Biochemist: The target is an inhibitor I9 domain-containing protein from Leotiomycetes.

Target sequence: MPEFIVAVKSGLSEEEYSKAQTHAKEKGGRIVSAFDRTGIMPGFVVDFPADSVSTLESGPHVESVEPNGEMRKQ

Starting nanobody, numbered sequentially like the target: QVQLVESGGGLVQPGGSLRLSCAASGFFKHFVAYSWVRQAPGEGFEWVSSITRSFRIRDGDSAKGRFTTSRDDAKNTLYLQMSNLQPEDTGVYYCATLYLNPDGTNSESWGQGTQVTVSS

The predicted pose of the binder on its target:
Amino acid sequence: MPEFIVAVKSGLSEEEYSKAQTHAKEKGGRIVSAFDRTGIMPGFVVDFPADSVSTLESGPHVESVEPNGEMRKQ
Amino acid sequence: QVQLVESGGGLVQPGGSLRLSCAASGFFKHFVAYSWVRQAPGEGFEWVSSITRSFRIRDGDSAKGRFTTSRDDAKNTLYLQMSNLQPEDTGVYYCATLYLNPDGTNSESWGQGTQVTVSS
């Protein structure tokens, strides 16, 4: 299952932050890594079906979703 | 290990401009984002802007309309172009990166900061 990087809004409470991750899990995702809620980019990495990315994009507090594939060179 | 060194700070008059640079000791293919963060005297950290690996830019309230974040991968350098600077922009400006470790965890690395002072 491919990985996606999900960015969420800054300034979320712990409850709001958890809700974004819980939504992804309830829709069949598996959290691979969670970033610091108060860090430079709050969010998480999740395994999720590629044909269902719009479900991630519509999650609570989600600002963007990007594939965690091979990065641009350098 | 990612190492970051900021430069380009200094003293500038209100309304002036500065371009900050952040030299990275390598862009790993595992980075998630680079960010500019600032700290005014006696204050906490304030997020200024971020740029992702796909060049998506997210600006904080302080940056909108005045600051432009960019990245030059050939030079391994992050930039912050600041314009119309005001005294409230005074502070230490840091660049930072969020990156993924091989073991599935993540890390942040921060530079030492560069001082920006806006004063008459």

Structural biologist: All structures and binding effects here are computed predictions, not measurements.

Biochemist: Does changing the nanobody's leucine 98 to proline tighten its hold?

Structural biologist: Seemingly not; its predicted grip loosens greatly. Leu98, in CDR3, packs against the target's Phe35 and Ile40, whereas the proline variant has no reliable docked position. Proline probably sacrifices that hydrophobic contact and may distort the backbone.

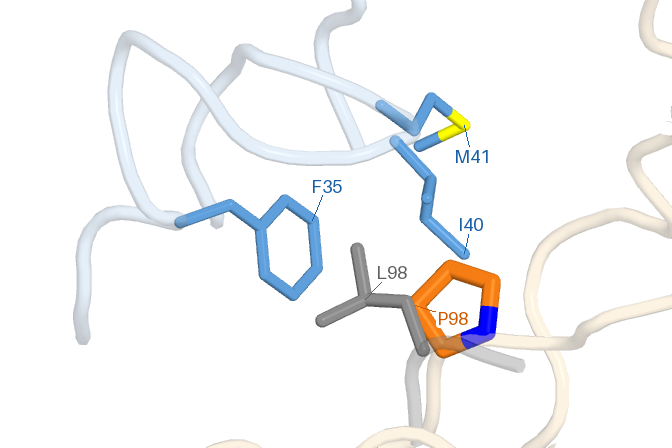
Leucine 98 to proline near target Phe35, Ile40 and Met41, with the old side chain gray, the new orange and target residues blue. Here and below, any dashes link polar atoms that lie close in one sampled model; a bond that most other predictions lack is treated as absent in the text.

Biochemist: Is complex formation favoured by glycine 104 to tyrosine?

Structural biologist: It is predicted to be about unaffected. This CDR3 position keeps its backbone hydrogen bond to target Ser33, and tyrosine adds a hydrogen bond to Glu3 and packing against Glu3 and Val32. However, nanobody Leu100 loses contact with target Phe35, perhaps cancelling the gain.

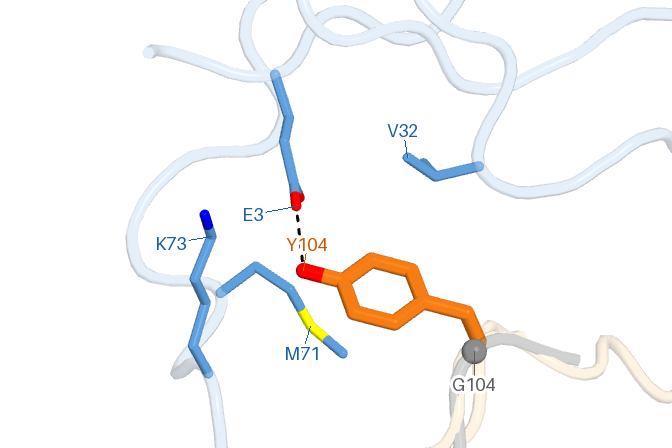
Glycine 104 to tyrosine, with target Glu3 and Val32.

Biochemist: Characterise the effect of arginine 56 to tryptophan.

Structural biologist: Neutral: modelled binding is essentially unaltered. This CDR2 residue trades a salt bridge with target Glu66 for packing against Glu63, while still touching Ser64. The salt bridge appears replaceable.

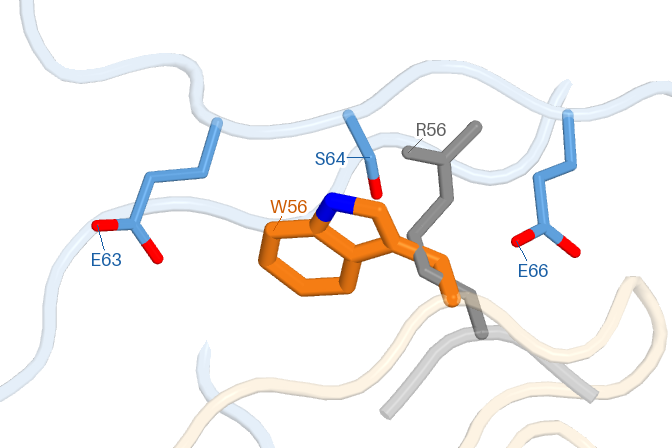
Arginine 56 to tryptophan, with target Glu63, Ser64 and Glu66.

Biochemist: Is serine 35 to glycine an improvement over the running best?

Structural biologist: Yes, a predicted improvement, and it carries forward. Ser35, in CDR1, rests against target Ile40, which glycine only grazes. Meanwhile nanobody Trp47 gains contact with Ile40, and Arg58 with the target's Ser10 and Met41. Removing the side chain may let the Ile40 loop settle closer.

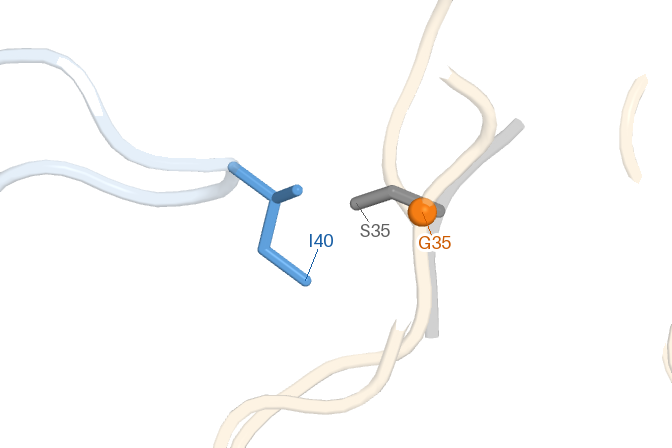
Serine 35 to glycine, with target Ile40.

Biochemist: Do valine 32 to asparagine and leucine 98 to arginine strengthen the grip?

Structural biologist: Seemingly not; predicted binding is far weaker, with no dependable pose. Nanobody Val32 contacts the target's Ile5, Phe35 and Met41, and Leu98 contacts Phe35 and Ile40. Polar replacements probably suit this greasy patch poorly, though their effects cannot be separated.

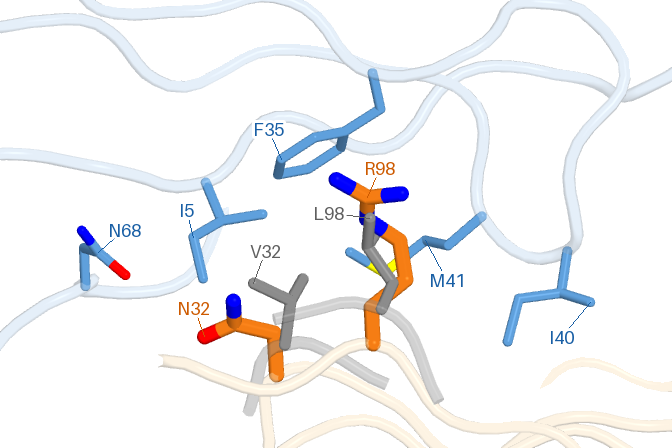
Valine 32 to asparagine and leucine 98 to arginine, with target Ile5, Phe35, Ile40 and Met41.

Biochemist: Do serine 54 to aspartate and asparagine 106 to threonine favour the complex?

Structural biologist: They strongly disfavour it in the prediction, leaving no convincing placement. Ser54 hydrogen-bonds to target Glu66, which could repel aspartate. Asn106 hydrogen-bonds to target Ser33 and the Ala34 backbone and lies against Phe35, an arrangement the shorter threonine may not reproduce. Either change could be responsible.

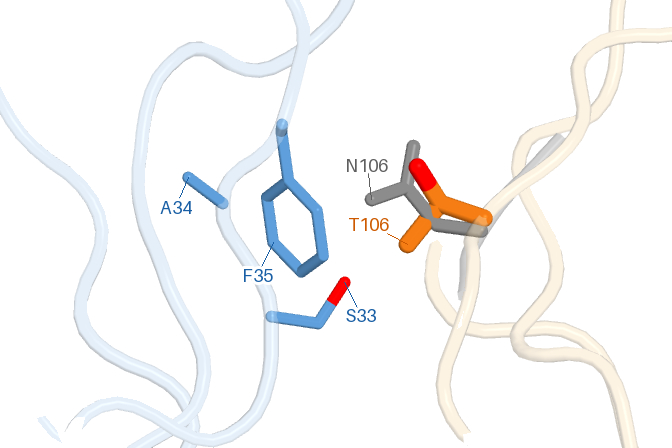
Asparagine 106 to threonine, with target Ser33, Ala34 and Phe35.

Biochemist: What is the effect of serine 54 to leucine with arginine 58 to methionine?

Structural biologist: Favourable: predicted binding improves, and both join the running best. Leu54 packs against target Glu66 and hydrogen-bonds to it through the backbone. Met58 keeps arginine's contact with target Met41 but loses the Glu63 salt bridge and hydrogen bonds to Val8, Ser10 and Ile40. Nanobody Val32 also leaves Met41. Nonpolar side chains may be cheaper to bury here, but neither change earns the credit alone.

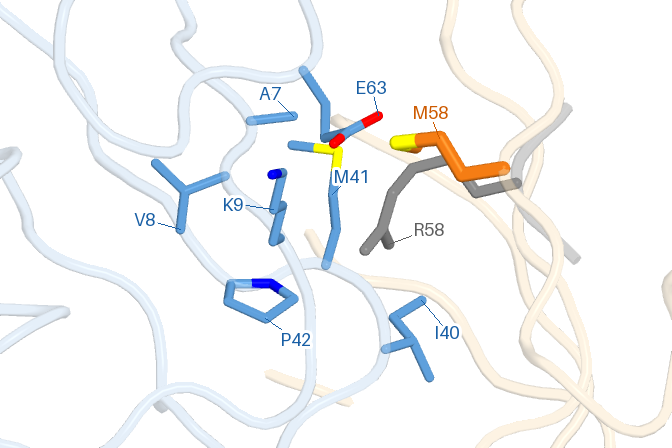
Arginine 58 to methionine, with target Val8, Ile40, Met41 and Glu63.

Biochemist: Does glycine 35 to alanine with serine 50 to alanine beat the running best?

Structural biologist: No, it's a predicted step backward. Ala35 touches target Ile40 more than glycine does, but Ala50 loses serine's hydrogen bond to the Ile40 backbone, and nanobody Trp47 leaves target Ser10. Crowding, the missing bond or both could explain it.

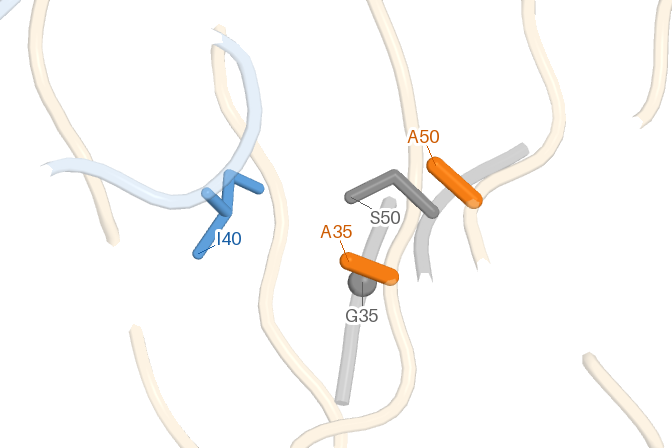
Glycine 35 to alanine and serine 50 to alanine, with target Ile40.

Biochemist: Does serine 50 to asparagine give a tighter hold?

Structural biologist: Seemingly not; the modelled grip loosens. Asparagine preserves the bond to the target's Ile40 backbone and adds contact with Met41, while nanobody Met58 reaches target Ala7. These contacts don't explain the decline.

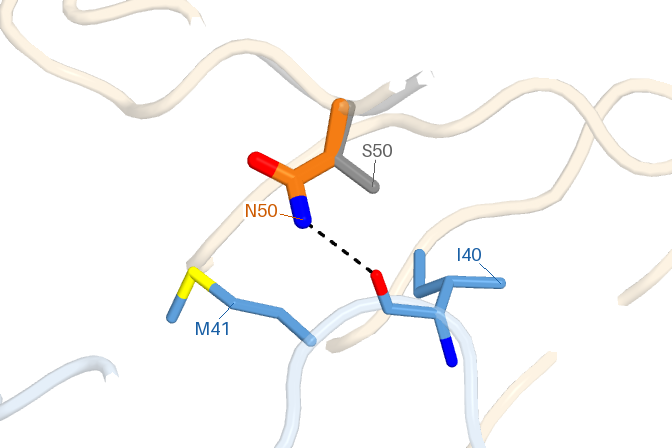
Serine 50 to asparagine, with target Ile40 and Met41.

Biochemist: Is complex formation favoured or disfavoured by alanine 96 to tryptophan?

Structural biologist: Heavily disfavoured, by prediction. Both residues touch target Ile40, but with tryptophan the nanobody's Trp47 and Ser50 lose their hydrogen bonds to its backbone, and Trp47 loses target Ser10. The bulky ring probably displaces the Ile40 loop.

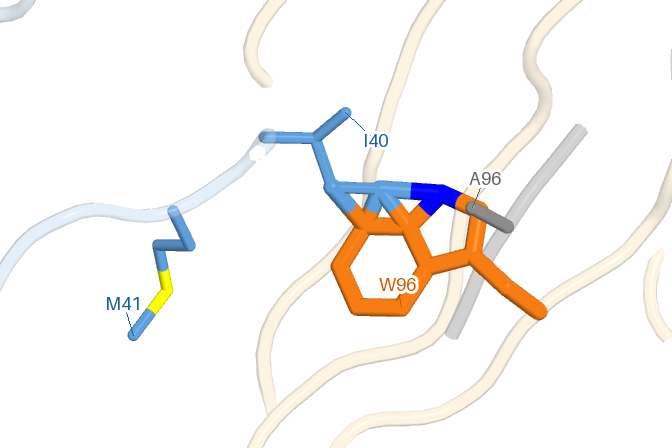
Alanine 96 to tryptophan, with target Ile40 and Met41.

Biochemist: Characterise alanine 33 to glycine.

Structural biologist: Unfavourable: computed binding suffers. Alanine's methyl sits against target Met41, while glycine scarcely reaches Met41 or Ile40. Nanobody Arg53 gains a bond to the target's Asn68 backbone and Met58 touches Ala7, but these apparently cannot replace that small hydrophobic contact.

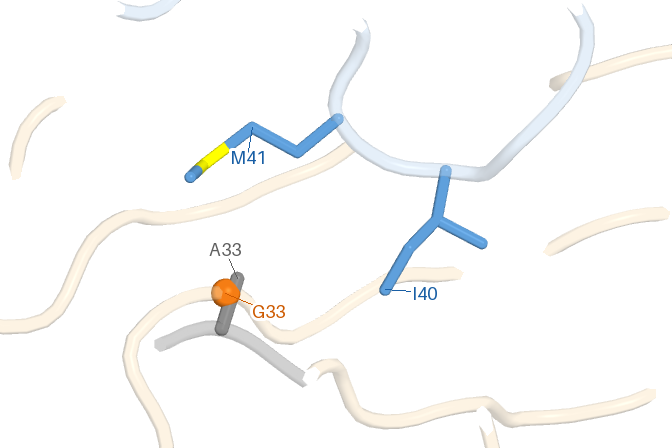
Alanine 33 to glycine, with target Ile40 and Met41.

Biochemist: Is phenylalanine 28 to threonine an improvement?

Structural biologist: Yes, a predicted improvement, and it enters the running best. Neither residue makes a lasting target contact, so the contacts offer no explanation. An indirect effect on CDR1's shape is possible.

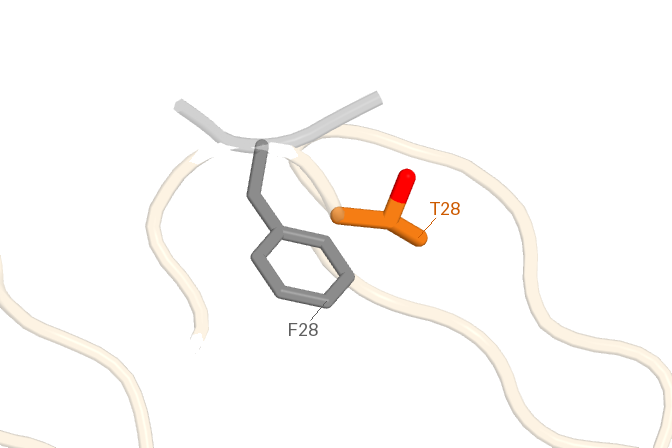
Phenylalanine 28 to threonine, with no target residue close enough to draw.

Biochemist: Does the leucine 54 to arginine variant hold on more tightly?

Structural biologist: Seemingly not; its predicted grip stays similar. Arginine still lies against target Glu66, but loses the backbone hydrogen bond and forms no salt bridge. Nearby opposite charges do not guarantee a gain.

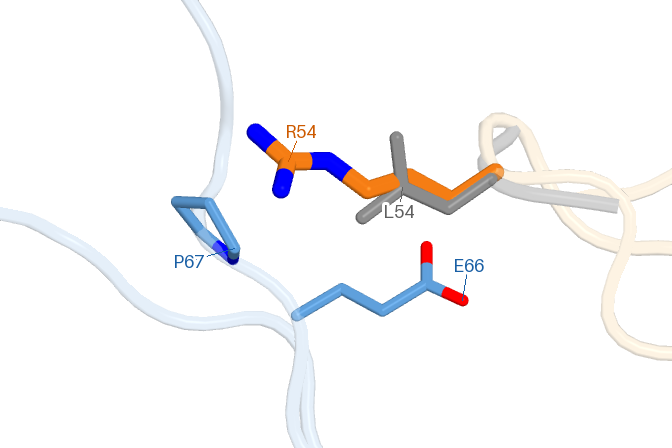
Leucine 54 to arginine, with target Glu66 and Pro67.

Biochemist: Does alanine 96 to glutamate favour the complex?

Structural biologist: It is predicted to disfavour it. Contact with target Ile40 persists, and nanobody Val32 regains Met41. But nanobody Glu108 loses its packing against target Gly39 and Ile40 and its bond to the Ile40 backbone, ending up near the like-charged Asp36. As with tryptophan, a larger residue seems to disturb its neighbours.

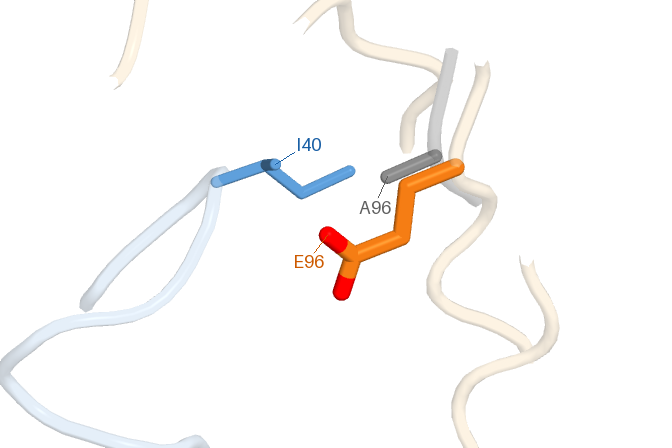
Alanine 96 to glutamate, with target Ile40.

Biochemist: What is the effect of tyrosine 34 to asparagine?

Structural biologist: Neutral: predicted binding hardly changes. Both residues only brush target Ile40. Nanobody Arg53 swaps its hydrogen bond from target Asn68 to the Pro67 backbone, and Arg56 gains one to the Glu63 backbone. The ring seems to contribute little here.

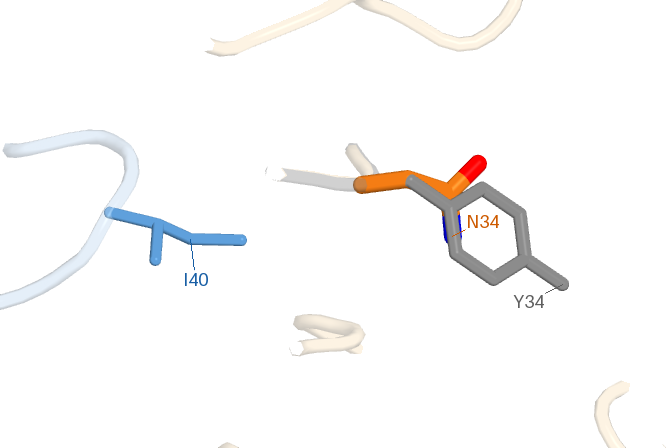
Tyrosine 34 to asparagine, with target Ile40.

Biochemist: Does arginine 56 to aspartate with glutamate 108 to threonine improve on the running best?

Structural biologist: No, it's a step backward in the prediction. Asp56 still touches target Ser64 but brings negative charge near Glu66. Thr108 loses glutamate's contacts with target Gly39 and Ile40, including the hydrogen bond. Both could plausibly hurt.

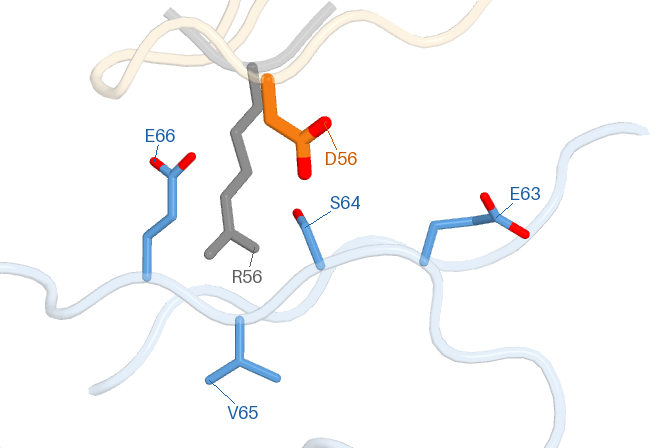
Arginine 56 to aspartate, with target Glu63, Ser64 and Glu66.

Biochemist: Which design is best overall?

Structural biologist: The one combining phenylalanine 28 to threonine, serine 35 to glycine, serine 54 to leucine and arginine 58 to methionine. Its predicted binding is far better than the starting nanobody's, with a confidently modelled interface.

Final sequence: QVQLVESGGGLVQPGGSLRLSCAASGFTKHFVAYGWVRQAPGEGFEWVSSITRLFRIMDGDSAKGRFTTSRDDAKNTLYLQMSNLQPEDTGVYYCATLYLNPDGTNSESWGQGTQVTVSS

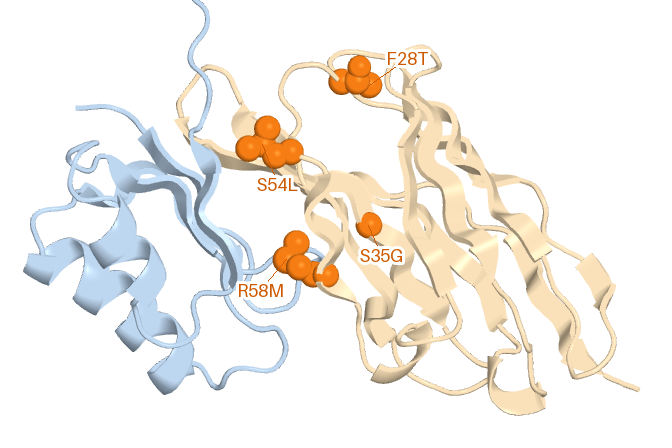
The final complex, with the target pale blue, the nanobody pale orange and changed side chains as orange spheres.

Biochemist: What does this target want from a binder?

Structural biologist: The predictions favour a close, hydrophobic fit around the target's Phe35, Ile40 and Met41. The nanobody supplies it through Val32, Ala33, Trp47, Met58, Ala96 and Leu98, with Leu100 against target Val45. Small residues suit the space around Ile40: glycine at nanobody position 35, serine at 50 and alanine at 96. Position 33 does better with its methyl than without.

The favoured design also supplies hydrogen bonds, from Trp47, Ser50 and Glu108 to the target's Ile40 backbone, from Asn106 to Ser33 and Ala34, from Gly104 to Ser33, from Thr52 and Leu54 to Glu66, and from Arg53 to Asn68. Nanobody positions 34, 54, 56 and 104 each tolerate a quite different residue, and the starting salt bridges appear dispensable.

The predictions argue against proline at nanobody position 98 and bulk or negative charge at 96. More tentatively, since these come from paired changes, they discourage polar residues at 32 and 98, acidic residues facing target Glu66, and shortening the nanobody's Asn106 or Glu108.